Mutating a minibinder against PilT

Our target is the twitching motility protein PilT from Peptostreptococcaceae.

Here is the target sequence: MNFIIKEEIPMIRLLLDKAGSGKTKKMIDMANDEIGNLKGELVFIDKDNRHIHDLHRSIRLIPANEYEIDSLSNFSGFLCGIISKDYDIEKIYIDDLNKIVSVNCSNIEPCLEELERISQKYEIEIIISATSENEYDASKYGHYSLLGSKPAMTV

And here is the starting binder: MTEEERILEVLEVLFALLKDVWDDMTKSKTVAFIRARYPDLTQPEARKTFRIFSENMNVYQAEQARRQ

This is the structural model for those sequences.
Amino acid sequence: MNFIIKEEIPMIRLLLDKAGSGKTKKMIDMANDEIGNLKGELVFIDKDNRHIHDLHRSIRLIPANEYEIDSLSNFSGFLCGIISKDYDIEKIYIDDLNKIVSVNCSNIEPCLEELERISQKYEIEIIISATSENEYDASKYGHYSLLGSKPAMTV
Amino acid sequence: MTEEERILEVLEVLFALLKDVWDDMTKSKTVAFIRARYPDLTQPEARKTFRIFSENMNVYQAEQARRQ
């Protein structure tokens, strides 16, 4: 078998779009599509548990509002805590990051940098959605893999 | 030897040892297996090796399914 080692897109992937654009549904659909390809677990972090019945039974939903997460610092510690306890975590989905860490989109970059550090340290892919208030200069986040509706490549 | 060249050599051994039991493996079991077989690999190196191996096994298994 010929193996391929590929320097691929960064292990942080960002879906940035307006409120009400269907980001949560897209995150759920992607998680449900991926679970069959994993040897480990997929963790889905959302603000609450409203979507628990939309996720595949193998996906672990973590409702962040139950753990008083309100900043990057306590969210980063929370993530490191769950990763240190469970060596089978392969992917983490974070739905609506702005709401979880209580920042607006213009201040999200430090969160993305910390999440990238965690992702690289543990070899865990992290998929993130975030809400933008306005059209956003995607070049600011260009070194992250963008998913969904905001490619710079449209006409 | 580069890190990439070392990883490729490990992947060939892992394929020979694990391909027939891959459906029963988990991430944690595979990382533990790698570190037991290659005790000089650090934990981050073993995790990276697992990720690359798992990606290649997904391609391999998809190709085997297509041949039916």
């Amino acid at each position: 078998m010929n193996f391929i080692i590929k320097e691929e897109i960064p292990m942080i992937r960002l879906l940035l779009d307006k409120a009400g654009s269907g980001k949560t549904k897209k995150m759920i659909d992607m998680a449900n599509d991926e679970i069959g390809n994993l040897k480990g677990e997929l963790v889905f972090i959302d603000k609450d548990n409203r979507h628990i019945h939309d996720l595949h039974r193998s996906i672990r939903l973590i409702p962040a509002n139950e753990y008083e997460i309100d900043s990057l610092s306590n969210f980063s510690g929370f993530l490191c805590g769950i990763i240190s306890k469970d060596y089978d975590i392969e992917k983490i989905y974070i739905d609506d990051l702005n709401k979880i860490v209580s920042v607006n989109c213009s201040n999200i970059e430090p969160c993305l940098e910390e999440l990238e550090r965690i992702s690289q340290k543990y070899e865990i892919e992290i998929i993130i959605s975030a809400t933008s208030e306005n059209e956003y200069d995607a070049s600011k986040y260009g070194h992250y893999s963008l998913l969904g509706s905001k490619p710079a490549m449209t006409v | 030897m580069t890190e990439e060249e070392r990883i490729l050599e490990v992947l060939e051994v892992l394929f020979a040892l694990l391909k027939d039991v891959w459906d029963d493996m988990t991430k944690s079991k595979t990382v533990a297996f790698i570190r037991a077989r290659y005790p000089d690999l650090t934990q981050p190196e073993a995790r990276k090796t697992f990720r690359i191996f798992s990606e290649n096994m997904n391609v391999y298994q998809a190709e085997q399914a297509r041949r039916q």

All the structures and effects we discuss are computed predictions, judged where the two proteins meet, and none is measured.

We begin with two binder mutations in helix 3, Ser54 to Lys and Tyr60 to Leu, and this candidate scores above the start. Serine hardly reaches the target, whereas lysine lies against target Lys39, hydrogen bonds to the Asn37 backbone and forms a salt bridge with Glu90. Leucine simply keeps tyrosine's contact with target Met1, so the lysine may matter more, though neither is tested alone. Both carry forward into our parent sequence, the best design so far.

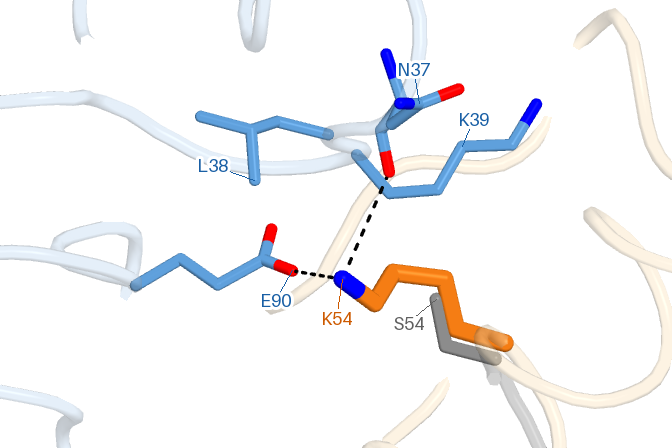
Ser54 to Lys beside target Asn37, Lys39 and Glu90, with the old side chain gray, the new one orange and target residues blue. Throughout, dashed lines are the polar contacts of just the one model drawn; some don't hold up in repeat predictions, and the text doesn't count them.

Next come Met25 to Ser and Phe50 to Asn, and predicted binding is far weaker. In the parent sequence, Met25 only grazes target Lys39, while Phe50 rests against Lys39 and Glu90. An aromatic ring can cover the hydrocarbon stems of charged side chains, which asparagine probably does poorly. That remains an inference, because this candidate cannot be reliably placed on the target.

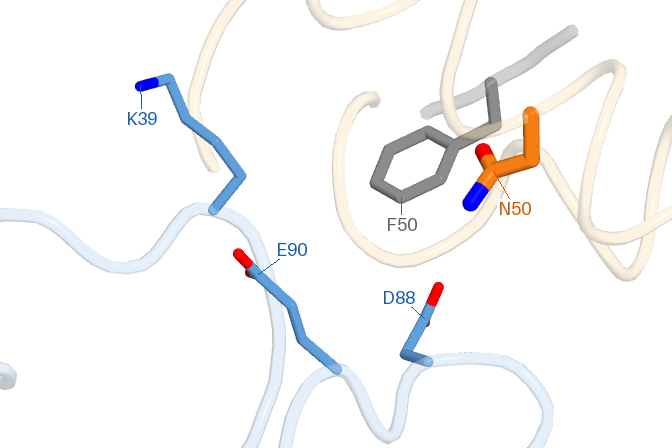
Phe50 to Asn near target Lys39, Asp88 and Glu90.

With Phe50 to Gln and Asn56 to Trp, the candidate scores far below the parent sequence. Asn56 normally sits against target Phe3 and hydrogen bonds to the Ile4 backbone, in a spot where tryptophan may be too bulky. The Phe50 ring is also gone, and no dependable complex emerges.

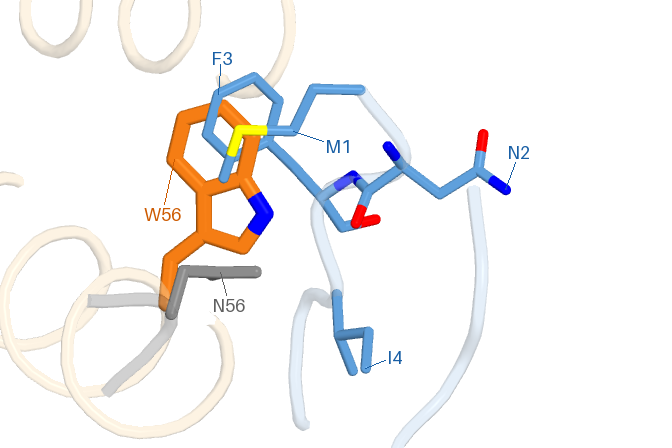
Asn56 to Trp, overlaid on the parent pose, with target Met1 through Ile4.

Now consider Asp23 to Glu with Ser28 to Val, a pair predicted to be very damaging. Asp23 only skims target Lys39, but Ser28 touches target Tyr87 and hydrogen bonds to Asp88 through both backbone and side chain. Valine has no hydroxyl to offer that carboxylate, which may be why the binder's position becomes uncertain.

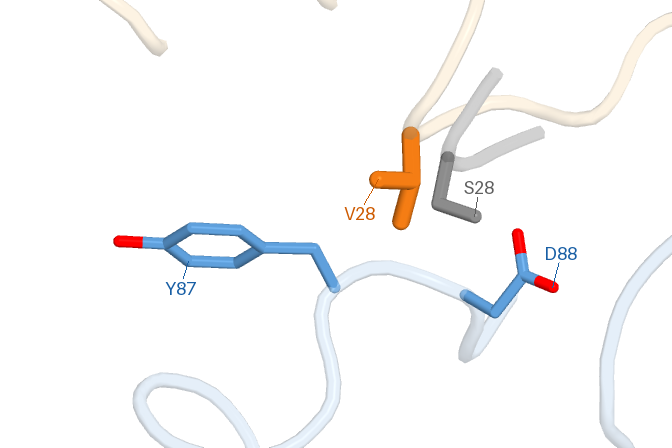
Ser28 to Val beside target Tyr87 and Asp88.

The candidate carrying Lys48 to Asn and Asn58 to Thr is expected to be a weaker binder. Lys48 leans on target Glu123, and Asn58 hydrogen bonds to the backbone of target Asn37. Neither replacement holds a lasting contact, plausibly because each has less reach than the residue it replaces.

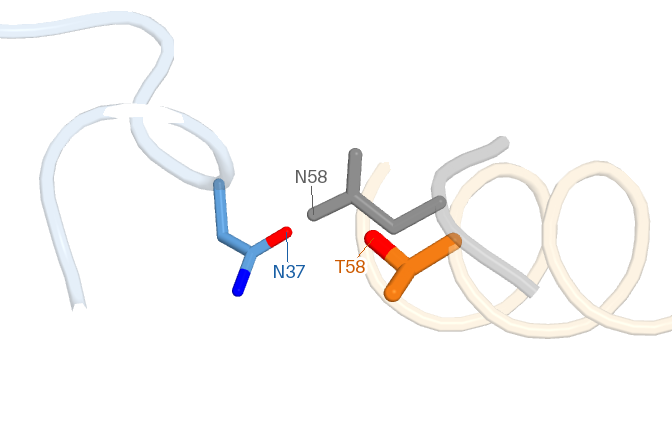
Asn58 to Thr next to target Asn37.

We turn to Met25 to Gly and Pro44 to Arg, where predicted binding is much weaker. Both original residues are peripheral, Met25 near target Lys39 and Pro44 near target Lys121 and Glu123, so their contacts hardly explain the lack of a credible pose. Adding glycine and removing proline might loosen the binder's own backbone.

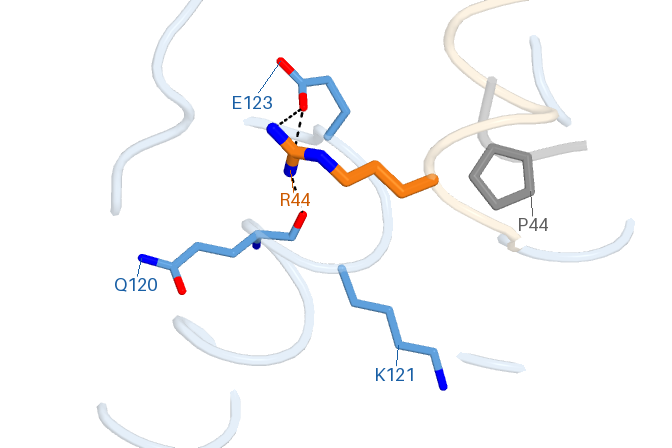
Pro44 to Arg near target Gln120, Lys121 and Glu123.

Phe50 to Leu together with Asn56 to Met scores far below the parent sequence. Leucine keeps a hydrophobic side chain where Phe50 meets target Lys39 and Glu90, but lacks its flat face, and methionine cannot reproduce the amide's bond to target Ile4. Without a trustworthy pose, either loss could be responsible.

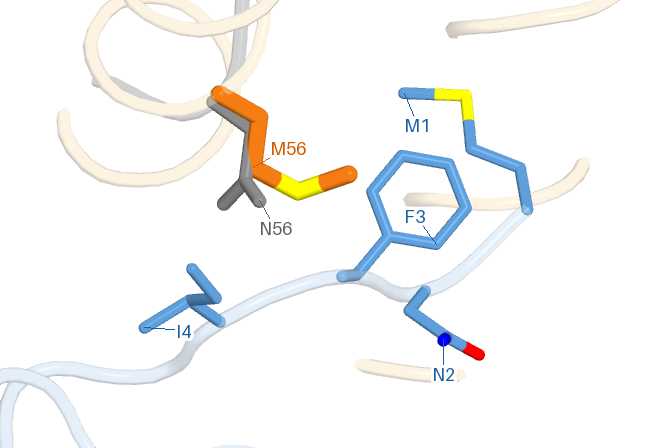
Asn56 to Met, superimposed on the parent pose, near target Phe3 and Ile4.

Pairing Lys48 to His with Phe50 to Asn is predicted to be severely damaging. The mutations replace side chains that meet target Glu123, Lys39 and Glu90, and the model settles on no clear arrangement. Every candidate lacking Phe50 fares badly, which suggests the ring matters, although it never changes alone.

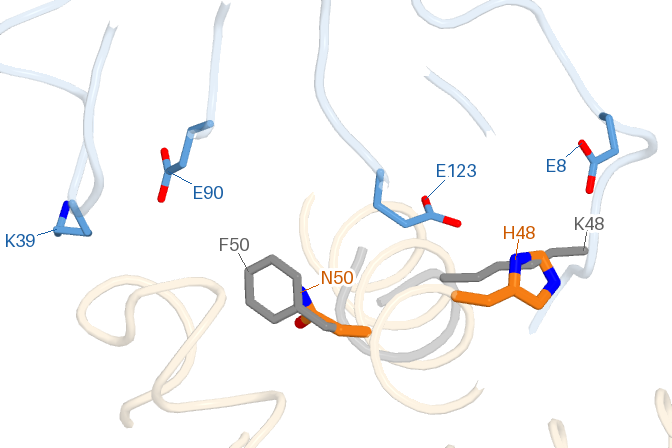
Lys48 to His and Phe50 to Asn, with target Lys39, Glu90 and Glu123.

For Ile7 to Val and Asn58 to Tyr, predicted binding is weaker. Valine preserves the contact with target Ile5, but tyrosine gives up the hydrogen bond to target Asn37 and finds no other partner, the likelier cost. Meanwhile, binder Lys27 trades its contact with target Asp88 for a bond to the Glu123 backbone.

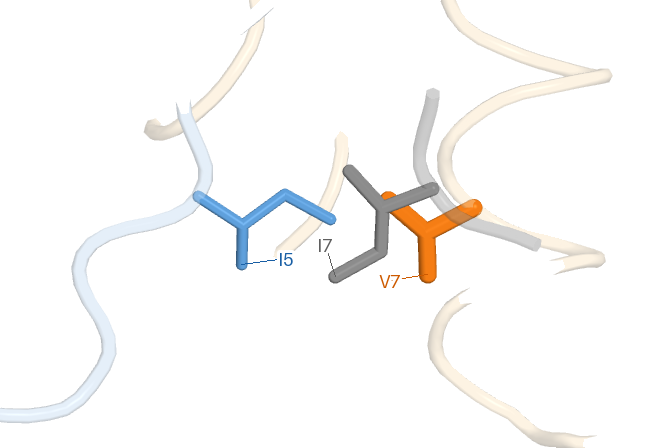
Ile7 to Val beside target Ile5.

Our next candidate has Ile52 to Leu and Lys54 to Thr, and it scores below the parent sequence. Leucine loses touch with target Ile5, hinting that branching matters even at equal size. Threonine loses the lysine's links to target Asn37, Lys39 and Glu90. Elsewhere, binder Ser28 leaves target Tyr87, and binder Asn58 drops its bond to the Asn37 backbone.

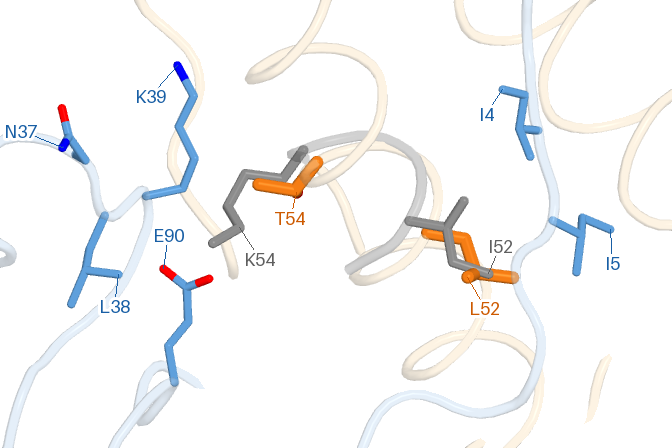
Lys54 to Thr and Ile52 to Leu, with target Ile5, Asn37, Lys39 and Glu90.

Taking Glu4 to Lys and Lys54 to Gln, we expect a weaker binder. Lys4 stays against target Ile5 and adds a salt bridge to Glu7. Gln54 still bonds to the target's Asn37 backbone, but leaves Lys39 and offers Glu90 a hydrogen bond in place of a salt bridge. Read alongside the threonine result, this suggests that position 54 benefits from positive charge as well as length.

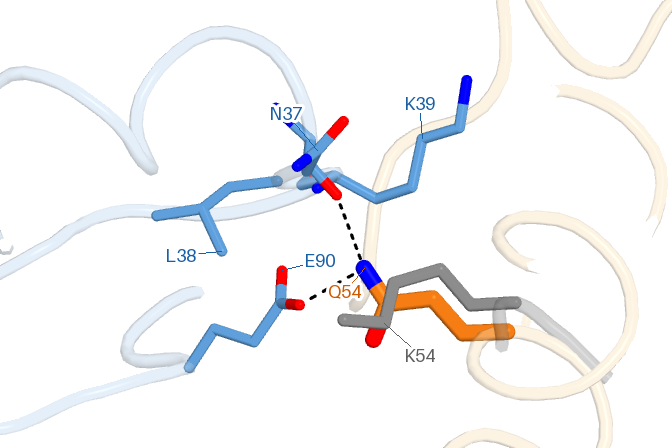
Lys54 to Gln near target Asn37, Lys39 and Glu90.

Lys27 to Ala with Glu55 to Gln is predicted to be advantageous. Alanine keeps the main-chain hydrogen bond with target Lys39 and nestles against Lys39 and Glu90, giving up lysine's contacts with Asp88 and Ile89. Binder Arg47 now bonds to that Ile89 backbone and touches target Ile124, while binder Ser28 settles against Asp88. Gln55 just brushes target Lys6 and Glu7, where removing a negative charge may ease repulsion from the latter. Despite some lost contact at binder Lys54 and Asn58, this becomes the parent sequence.

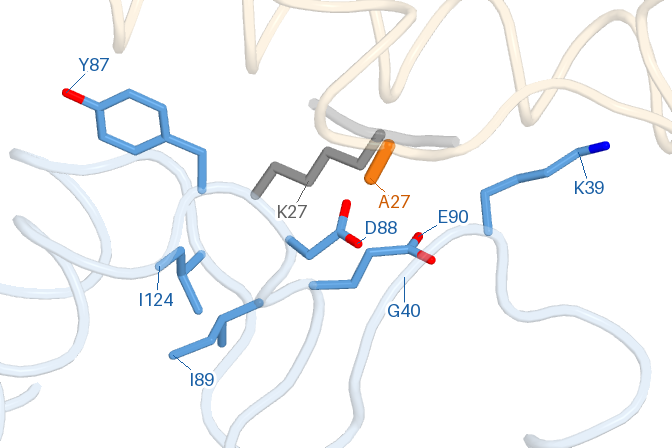
Lys27 to Ala among target Lys39, Asp88, Ile89 and Glu90.

From there, Gln55 to Glu and Asn58 to Val make predicted binding far weaker. The negative charge returns near target Glu7, and valine cannot supply the hydrogen bond that Asn58 makes to target Asn37. The pose is too uncertain to tell us which matters more.

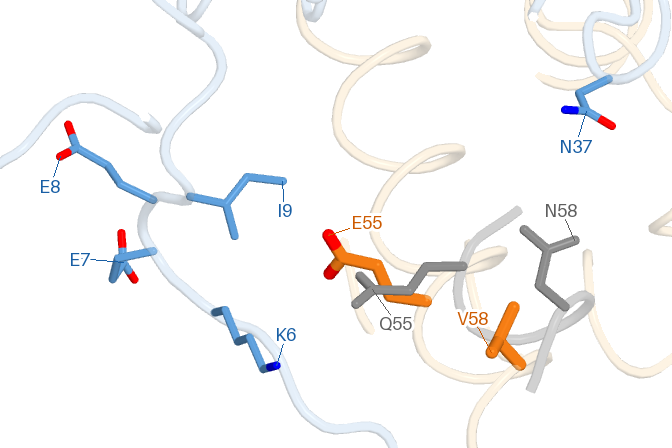
Gln55 to Glu and Asn58 to Val, with target Lys6, Glu7 and Asn37.

Combining Gln43 to Glu with Gln55 to Glu is predicted to be tolerated, scoring about level with the parent sequence, which we keep. Glu43 eases away from target Tyr87, and Glu55 has no stable partner. Binder Arg47 and Arg51 shed contacts, while Asn58 regains its bond to the target's Asn37 backbone. Since Glu55 passes here, valine looks the likelier problem in the previous candidate.

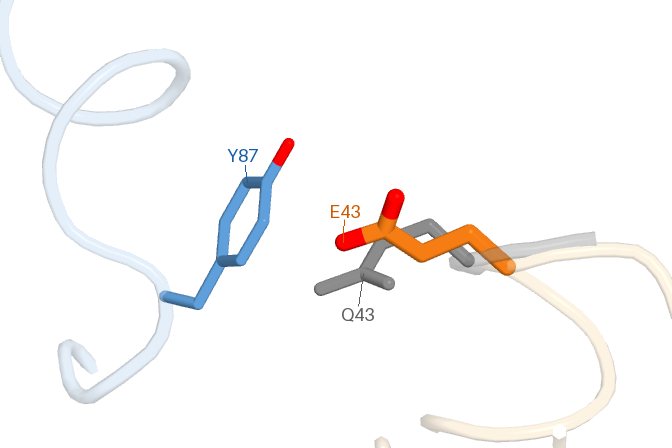
Gln43 to Glu beside target Tyr87.

Then we have Asp23 to Tyr and Asn58 to Thr, scoring far below the parent sequence. The amide that bonds to target Asn37 is removed, and no convincing complex forms. Thr58 still allows a pose in an earlier candidate, so a bulky tyrosine near target Lys39 may add to the harm, though the backgrounds differ.

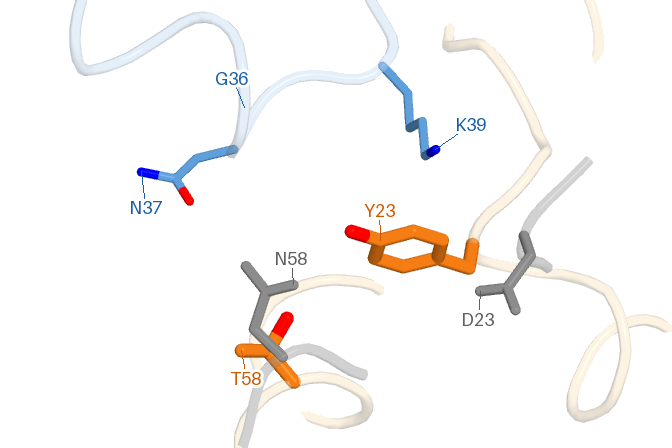
Asp23 to Tyr and Asn58 to Thr, with target Gly36, Asn37 and Lys39.

With Leu11 to Met and Ala27 to Leu, the candidate is expected to be a much stronger binder. Each position keeps its partners, target Phe3 for position 11 and target Lys39 and Glu90 for position 27, so those contacts alone do not explain the gain. Perhaps flexible methionine and larger leucine fill the same spaces more snugly. Binder Phe53 also meets Phe3, and binder Arg47 bonds to the target's Glu123 backbone, while contacts with target Tyr87 and Ile124 slip. Both mutations join the parent sequence.

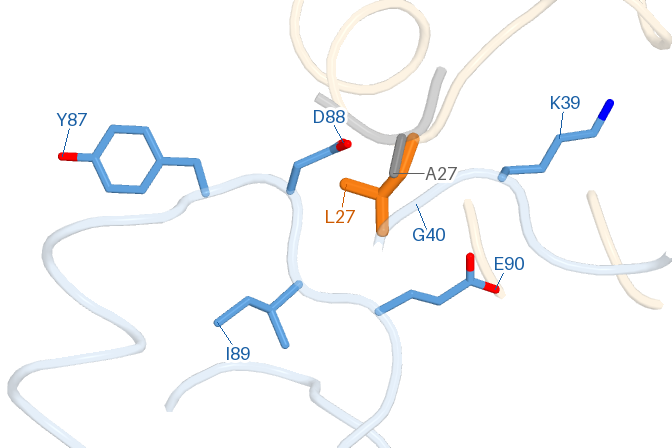
Ala27 to Leu among target Lys39, Gly40, Asp88 and Glu90.

Ile7 to Trp and Gln55 to Val leave predicted binding essentially unchanged. Tryptophan rests on target Ile5 as isoleucine does, and valine finds target Ile4, where glutamine only skirts nearby residues. Possibly offsetting this, binder Phe53 and Lys54 lose contact with target Phe3 and Lys39, respectively. The parent sequence stays.

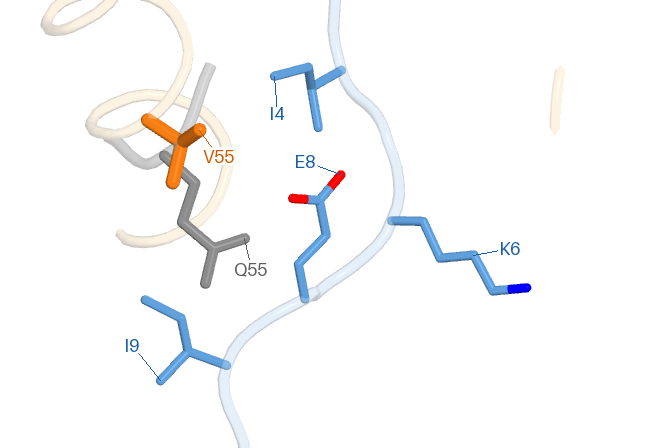
Gln55 to Val near target Ile4, Lys6, Glu8 and Ile9.

Mutating Arg51 to Met and Asn56 to Ala is predicted to be highly damaging. Arg51 forms salt bridges with target Glu7 and Glu123 and lies against the target's Met11 and Glu125. Methionine brings no charge to this acidic patch, and alanine cannot make the side-chain bond to target Ile4. Either may explain why the binder finds no reliable placement.

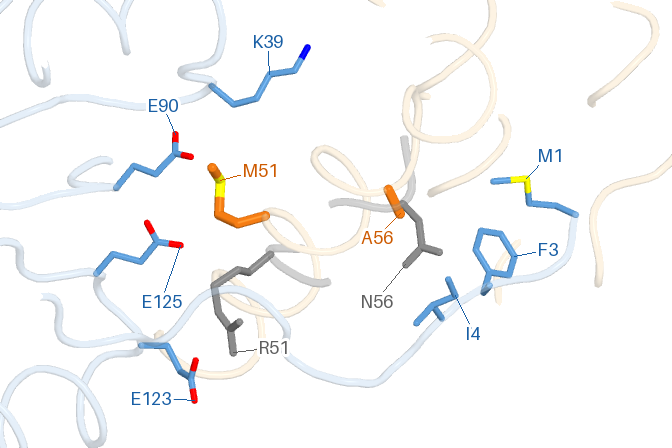
Asn56 to Ala and Arg51 to Met, laid onto the parent pose, with target Phe3, Ile4, Glu123 and Glu125.

The candidate with Gln43 to Ala and Arg51 to Gly scores far below the parent sequence. Neither new residue engages the target, and binder Phe53, Lys54 and Asn58 lose contacts too. Gln43 has only a glancing contact with target Tyr87 to lose, so the arginine's missing salt bridges, and glycine's tendency to destabilize helices, are the more probable causes.

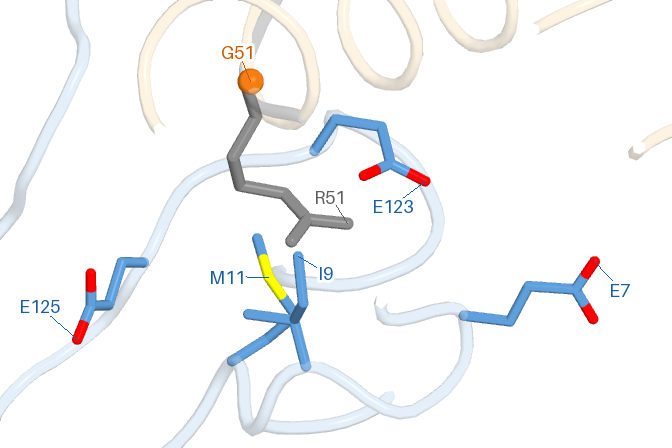
Arg51 to Gly near target Glu7, Met11, Glu123 and Glu125.

The best design overall therefore carries Leu11 to Met, Lys27 to Leu, Ser54 to Lys, Glu55 to Gln and Tyr60 to Leu. Its interface is modelled with confidence, and its predicted binding is far stronger than that of the start.

Here is its sequence: MTEEERILEVMEVLFALLKDVWDDMTLSKTVAFIRARYPDLTQPEARKTFRIFKQNMNVLQAEQARRQ

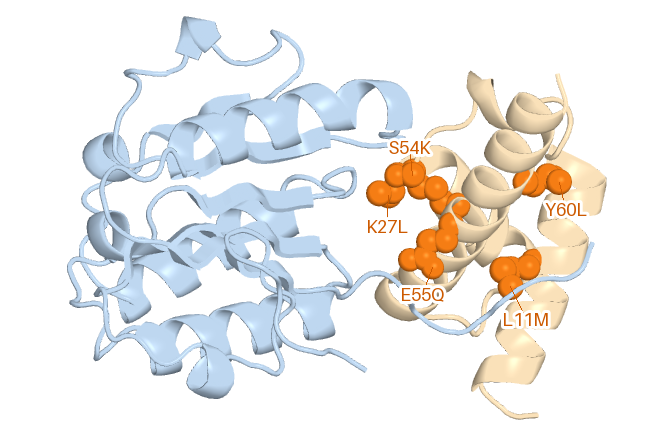
The whole final complex, with the target pale blue, the binder pale orange and side chains that differ from the start as orange spheres.

So what does PilT want from a binder? Remembering that these mutations all come in pairs, the predictions favor hydrophobic cover for the target's Met1, Phe3 and Ile5, supplied by binder Ile7, Leu8, Met11, Phe15, Ile52, Phe53 and Leu60, with some freedom of size at position 7. Around target Lys39, they favor an aromatic ring at binder position 50 and leucine at 27.

They also favor long, positive binder side chains: Lys48 and Arg51 facing target Glu7 and Glu123, Lys54 facing target Glu90, and Arg47 bonding to the target backbone. Small polar residues complete the interface, with binder Ser28, Asn56 and Asn58 hydrogen bonding to target Asp88, Ile4 and Asn37, respectively. What the predictions argue against is removing the Phe50 ring, shortening or neutralizing positions 48, 51 and 54, and exchanging those small polar residues for side chains that cannot make the same bonds.